# Substitutions in a minibinder against a Moritella HPt domain-containing protein

The target is an HPt domain-containing protein from Moritella.

Target sequence: MNIDISDSLRHFFGRYSEERRLPLYRALVEELVNIHQQTALVDNDEKLNALKHQLKGICRYLSLALDEQINMMATLGQLHCLTDNIYGQVAAIEDEL

Starting binder sequence: SKKEYIDALRKILERKLRAMLAEIAERAASGDADDDEIDDEYTKAFTFYIDNTNLLEDLERQQ

Predicted complex (target, then binder):
């Protein structure tokens, strides 16, 4: 699955003043890291739907249209890969904030 | 001190976020709400946490 959210992220953070961007970024990264770690540590599929809901909630907050992509994740491994991709793109914009 | 007060408020906000996430997970497990409502509840919880974190940052900068 090939997603590119970099421009959407730049637009989202562009709504905020320079001094407000970094605290907002840290709070979002912290929650993404939490989800990412849970997809790797949880070995029970009952948690899959809860983690999908949490990721959709963060993505909706960021104005990222990823509901269908997240809904398609059928395993924790798939969700881990998707969450890793999202985190990587969020991390890549840090220097621009 | 002002810094100690703001740091205490940050800890309260984090605890409130975790409590809100736990309540949403419980409602999701009960099956009473559809998926879109659950997704919106998570978004509102993150909105609450992040907006208040930004307000505390603003207060810390003020004199």

All structures and outcomes here are computed, and none has been confirmed by experiment.

## Tyr42His

True or false: Tyr42His would boost the binder's affinity for the target.

Prediction: False; affinity goes down. Tyr42, in the binder's second helix, rests against the target's His53 and Gln54. The smaller histidine may cover them less well, but the mutant cannot be placed reliably, so its contacts are unknown.

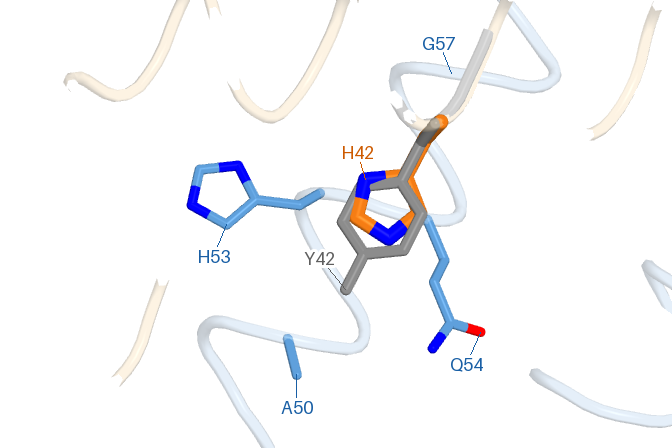
Tyr42His near target His53 and Gln54, with the old side chain gray, the new one orange and target residues blue. Here and below, any dashes link polar atoms that lie close in one sampled model; the description keeps to bonds found in a majority of the models.

## Ile50Val

Does the Ile50Val mutant retain less affinity than the working design, still the starting sequence?

Prediction: No, it retains about the same. Valine at this second-helix position gives up target Leu28 but keeps Leu24 and Tyr61, which appears to be enough hydrophobic contact. Isoleucine stays.

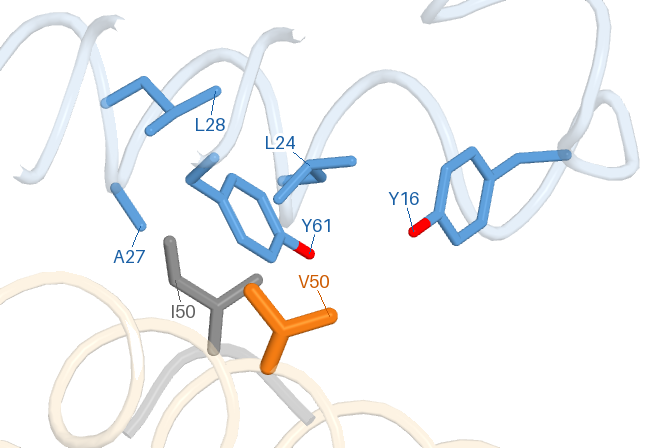
Ile50Val among target Leu24, Leu28 and Tyr61.

## Thr47Arg

Is binding to the target enhanced by Thr47Arg?

Prediction: Yes, enhanced. Both side chains reach from the second helix to target Tyr61. Arginine's long chain and positive charge may suit that aromatic ring, though the contacts alone do not explain the gain. Arg47 joins the working design.

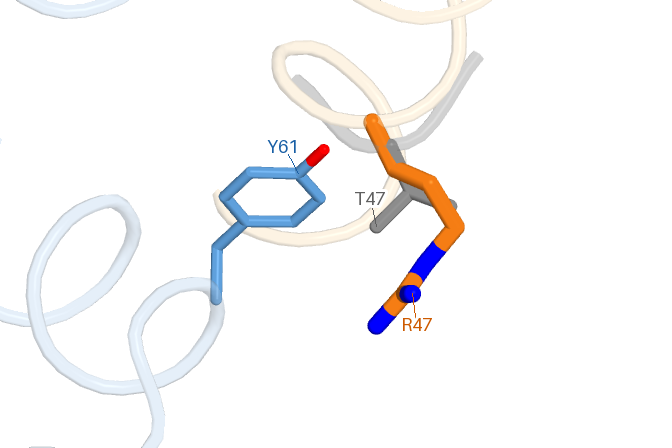
Thr47Arg beside target Tyr61.

## Glu14Asp

True or false: Glu14Asp would raise affinity.

Prediction: False; affinity falls. Glu14, in the first helix, sits near the similarly negative target Glu30, while the shorter aspartate makes no consistent target contact. Separating like charges would normally help, so the loss is unexplained.

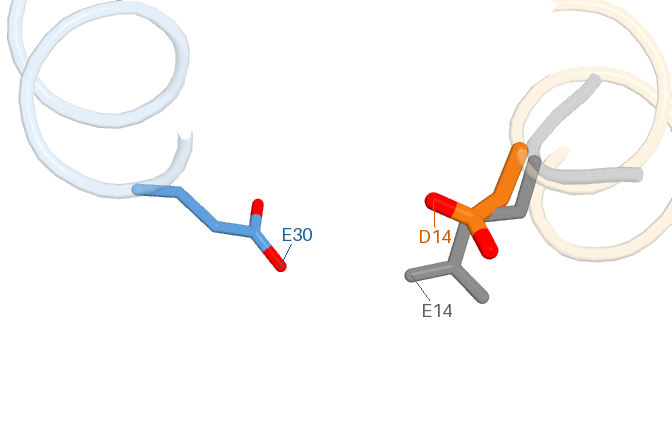
Glu14Asp and target Glu30.

## Arg18His

Does the Arg18His mutant retain less affinity than the working design?

Prediction: Yes, it retains less. Arg18 forms a salt bridge from the first helix to target Glu31. Histidine, shorter and mostly uncharged, only grazes that glutamate, so the missing bridge is the likely cost.

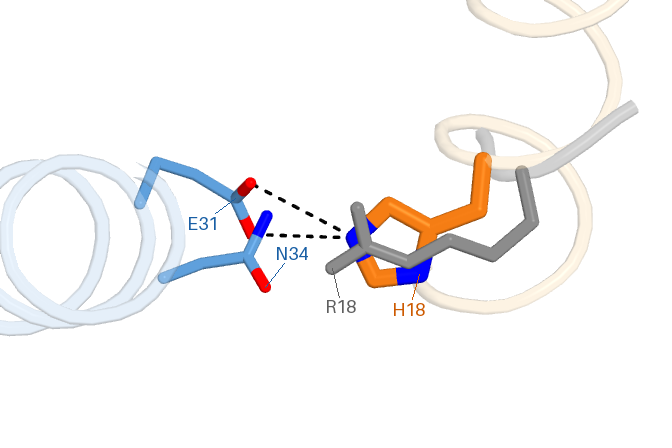
Arg18His with target Glu31 and Asn34.

## Leu17Met

Is binding enhanced by Leu17Met?

Prediction: No, diminished. Leu17, in the first helix, lies against target Glu31, which the more flexible methionine scarcely meets. Binder Thr43 also loses target Arg60. These losses seem to outweigh binder Phe46's new contacts with target Leu28 and Tyr61.

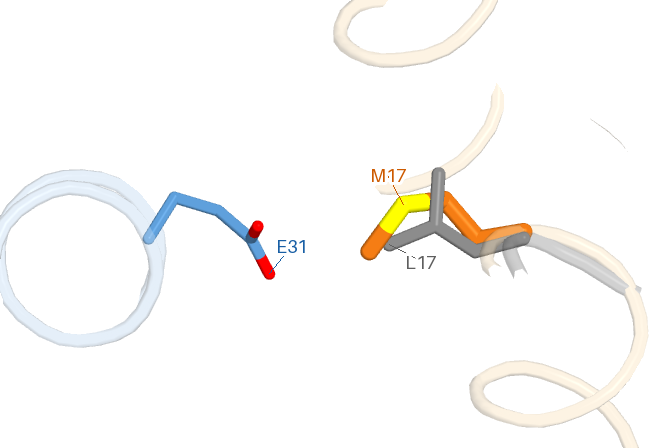
Leu17Met next to target Glu31.

## Leu17Tyr

True or false: Leu17Tyr would boost affinity.

Prediction: True, affinity goes up sharply. Tyrosine keeps leucine's contact with target Glu31 and adds a hydrogen bond to it, something neither a leucine nor a methionine side chain can donate. That bond probably contributes. Nearby, binder Phe46 gains target Ala27 and Tyr61, while binder Ile50 loses Ala27. Tyr17 is carried forward.

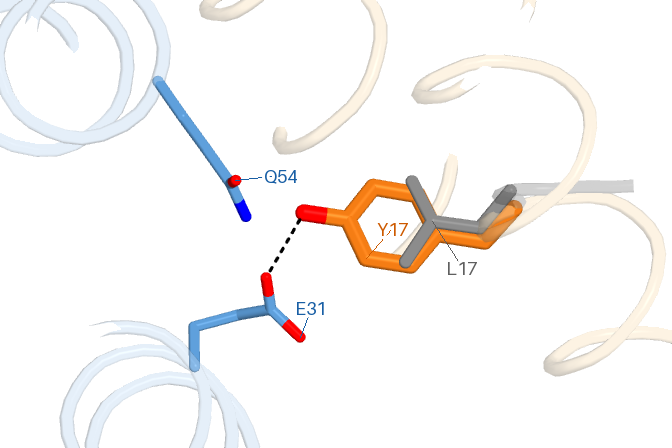
Leu17Tyr with target Glu31 and Gln54.

## Asn54Phe

Does the Asn54Phe mutant retain less affinity than the working design?

Prediction: No, it holds more. Asn54, late in the second helix, contacts only target Arg20. Phenylalanine reaches Tyr16 and Leu24 as well, probably burying nonpolar target surface that the small amide leaves open. Phe54 enters the working design.

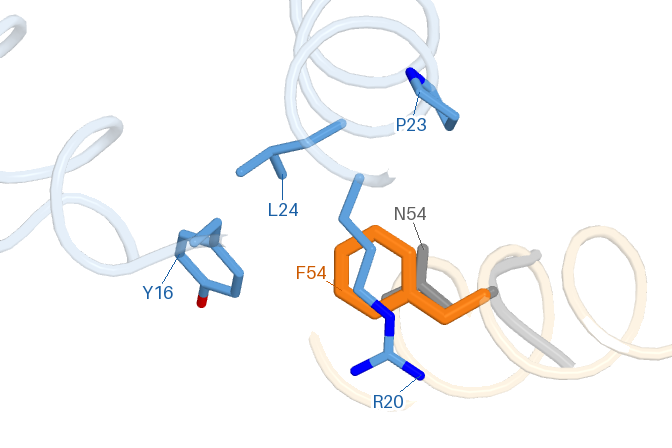
Asn54Phe among target Tyr16, Arg20 and Leu24.

## Phe46Arg

Is binding enhanced by Phe46Arg?

Prediction: No, greatly diminished. From the middle of the second helix, Phe46 nestles against target Ala27, Leu28, Glu31, Ile58 and Tyr61. Arginine keeps the last two, touches Gly57 and forms a salt bridge with Glu31, but leaves Ala27 and Leu28. Meanwhile, binder Arg18 and Asp36 lose their bridges to target Glu31 and Arg60, respectively. The new charge appears to displace an existing partner while fitting poorly in a largely hydrophobic site.

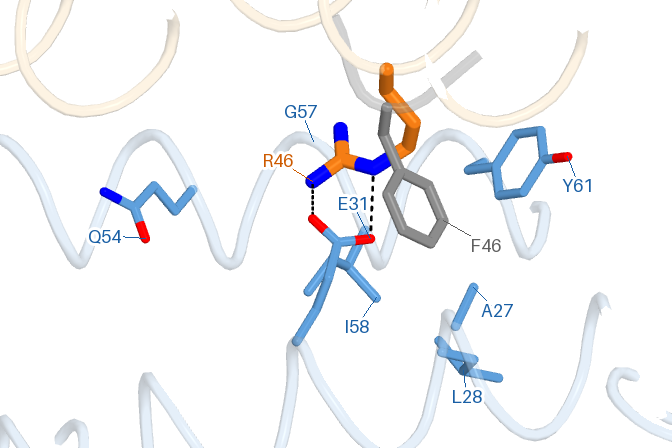
Phe46Arg amid target Ala27, Leu28, Glu31, Ile58 and Tyr61.

## Glu57Ala

True or false: Glu57Ala would increase affinity.

Prediction: False; affinity stays level. Near the end of the second helix, glutamate and alanine both touch target Pro23, suggesting that the acidic group adds little. The working design keeps Glu57.

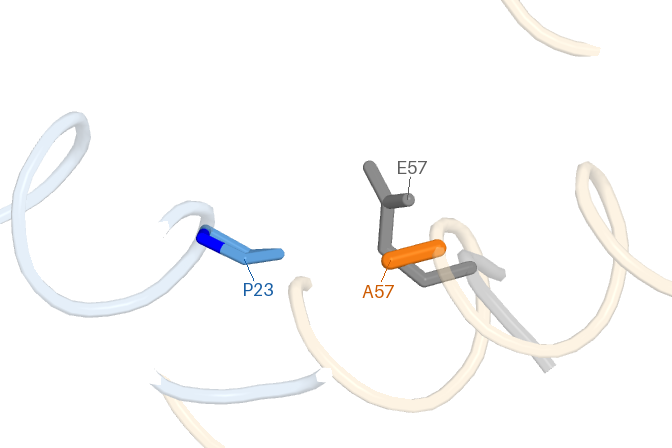
Glu57Ala beside target Pro23.

## Asp39Asn

Does the Asp39Asn mutant retain less affinity than the working design?

Prediction: Yes, it retains less. Asp39, in the second helix, hydrogen-bonds to target His53 and forms salt bridges with Lys56 and Arg60. Neutral asparagine preserves the hydrogen bond and the packing but neither bridge. The two attractions seem to matter more than relieving repulsion from nearby target Asp67.

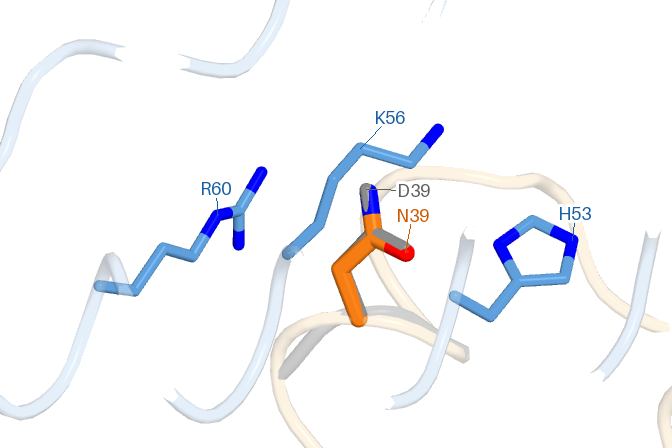
Asp39Asn with target His53, Lys56 and Arg60.

## Asp40Ala

Is binding enhanced by Asp40Ala?

Prediction: No, essentially unaltered. This second-helix aspartate has a salt bridge with target Arg60, which alanine merely brushes. The bridge may be dispensable because binder Asp36 and Asp39 pair with the same arginine. Asp40 remains.

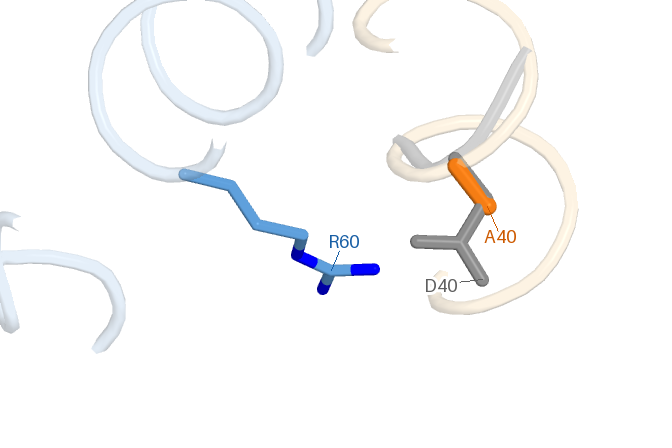
Asp40Ala and target Arg60.

## Phe54Leu

True or false: Phe54Leu would boost affinity.

Prediction: False; affinity holds steady. Like phenylalanine, leucine covers target Tyr16, Arg20 and Leu24, and it adds Pro23, while binder Tyr49 loses target Ala27. A sizeable hydrophobic side chain seems sufficient without an aromatic ring. Phe54 is kept.

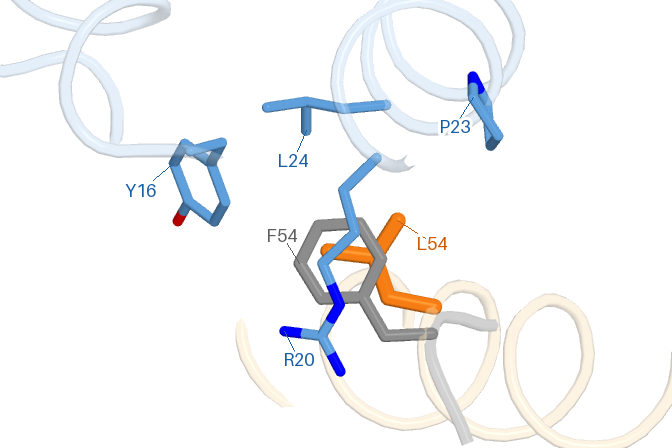
Phe54Leu among target Tyr16, Arg20, Pro23 and Leu24.

## Leu21Gln

Does the Leu21Gln mutant retain less affinity than the working design?

Prediction: No, it retains much the same. Leu21, in the first helix, only skims target Glu31 and Gln54. Glutamine hydrogen-bonds to Glu31, and binder Asp36 and Thr43 gain contacts with target Arg60. The new bond may add little because binder Tyr17 and Arg18 already engage that glutamate. Leucine stays.

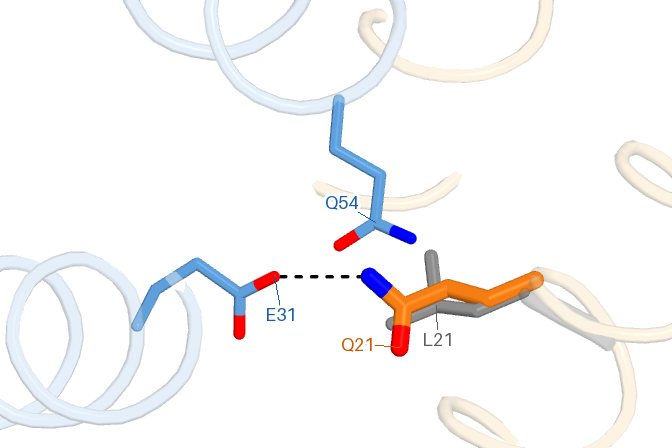
Leu21Gln near target Glu31 and Gln54.

## Phe54Ala

Is binding enhanced by Phe54Ala?

Prediction: No, sharply diminished. Alanine still touches target Arg20 but falls short of Tyr16 and Leu24, and a new contact between binder Thr53 and Leu24 does not compensate. Asparagine misses the same two residues while leucine reaches both, which suggests that covering them is what counts.

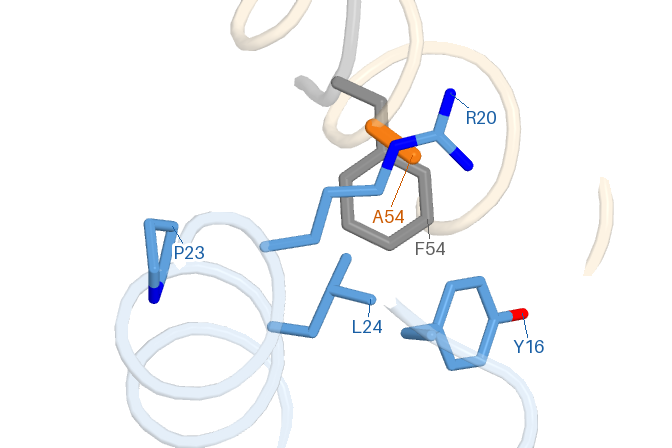
Phe54Ala with target Tyr16, Arg20 and Leu24.

## Ile50Tyr

True or false: Ile50Tyr would raise affinity.

Prediction: False; affinity drops steeply. Ile50 sits against target Leu24 and Tyr61. Tyrosine keeps Leu24, trades Tyr61 for Pro23 and hydrogen-bonds to the backbone of target Arg20. Binder Phe54 shifts from target Tyr16 to Pro23, binder Asp58 loses its salt bridge with Arg20, and binder Arg61 leaves target Glu19. Since valine is tolerated, the ring is probably too bulky and unsettles this end of the helix.

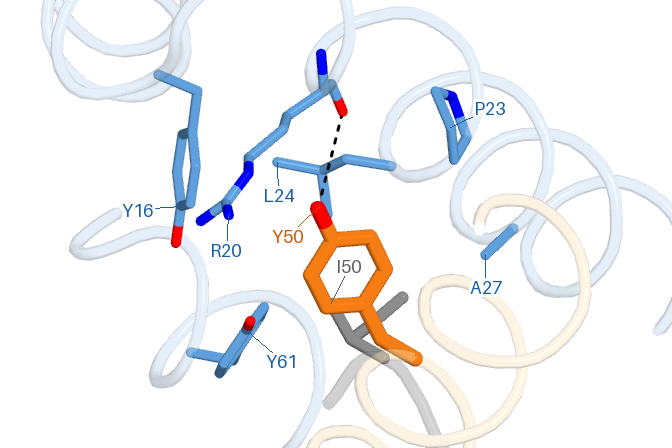
Ile50Tyr amid target Arg20, Pro23, Leu24 and Tyr61.

## Asp35Asn

Does the Asp35Asn mutant retain less affinity than the working design?

Prediction: No, it retains about the same. Early in the second helix, both residues lean on target His53, and asparagine adds a hydrogen bond to it. That bond may simply replace one with water. Asp35 is kept.

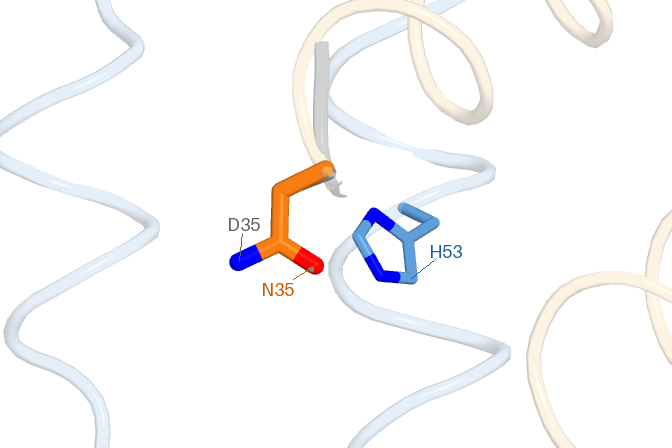
Asp35Asn beside target His53.

## Ile38Leu

Is binding enhanced by Ile38Leu?

Prediction: No, essentially unchanged. Either isomer meets target His53 from the second helix, so the branching seems unimportant. Binder Ala28 gains contact with target Ala50, and binder Asp35 a hydrogen bond to His53, without evident benefit. Ile38 remains.

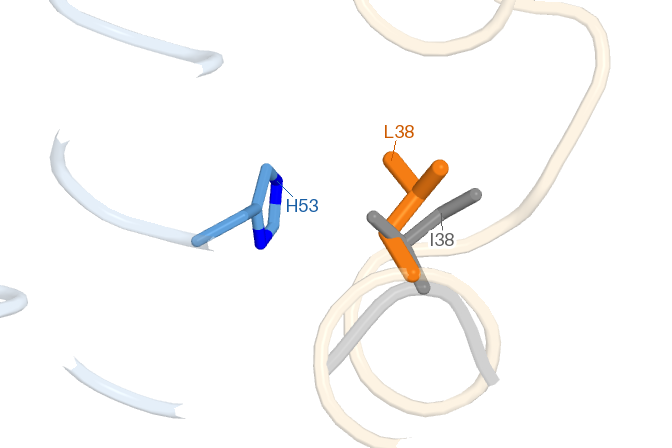
Ile38Leu next to target His53.

## The final design: Leu17Tyr, Thr47Arg and Asn54Phe

The best design carries these three substitutions. It is predicted to bind far better than the starting sequence, and its interface is modelled with confidence.

Final binder sequence: SKKEYIDALRKILERKYRAMLAEIAERAASGDADDDEIDDEYTKAFRFYIDNTFLLEDLERQQ

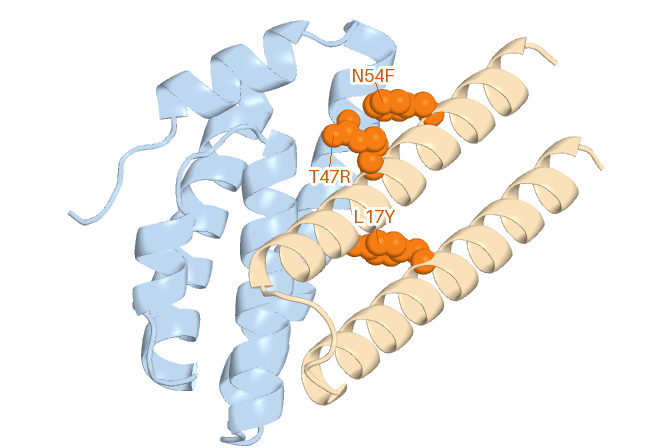
The final complex, with the target pale blue, the binder pale orange and its Tyr17, Arg47 and Phe54 side chains as orange spheres.

## What does this target want from a binder?

The predictions favor a hydrophobic face on the binder's second helix, laid across target Tyr16, Leu24, Leu28, Ile58 and Tyr61. That means phenylalanine at binder position 46, a compact isoleucine or valine at 50, and phenylalanine or leucine at 54. Alongside these, arginine is preferred to threonine at 47, and tyrosine to histidine at 42.

They also favor two polar anchors. Target Glu31 takes a hydrogen bond from binder Tyr17 and a salt bridge from binder Arg18, while target Lys56 and Arg60 call for a negative charge at binder position 39. Binder positions 21, 35, 38, 40 and 57 each tolerate the one alternative tried, and an extra hydrogen bond does not guarantee a gain.

The largest predicted losses come from arginine at binder position 46, a bulky tyrosine at 50 and a small alanine at 54. Shortening Glu14 to aspartate, placing methionine at 17, and removing the charge at 18 or 39 are also disfavored.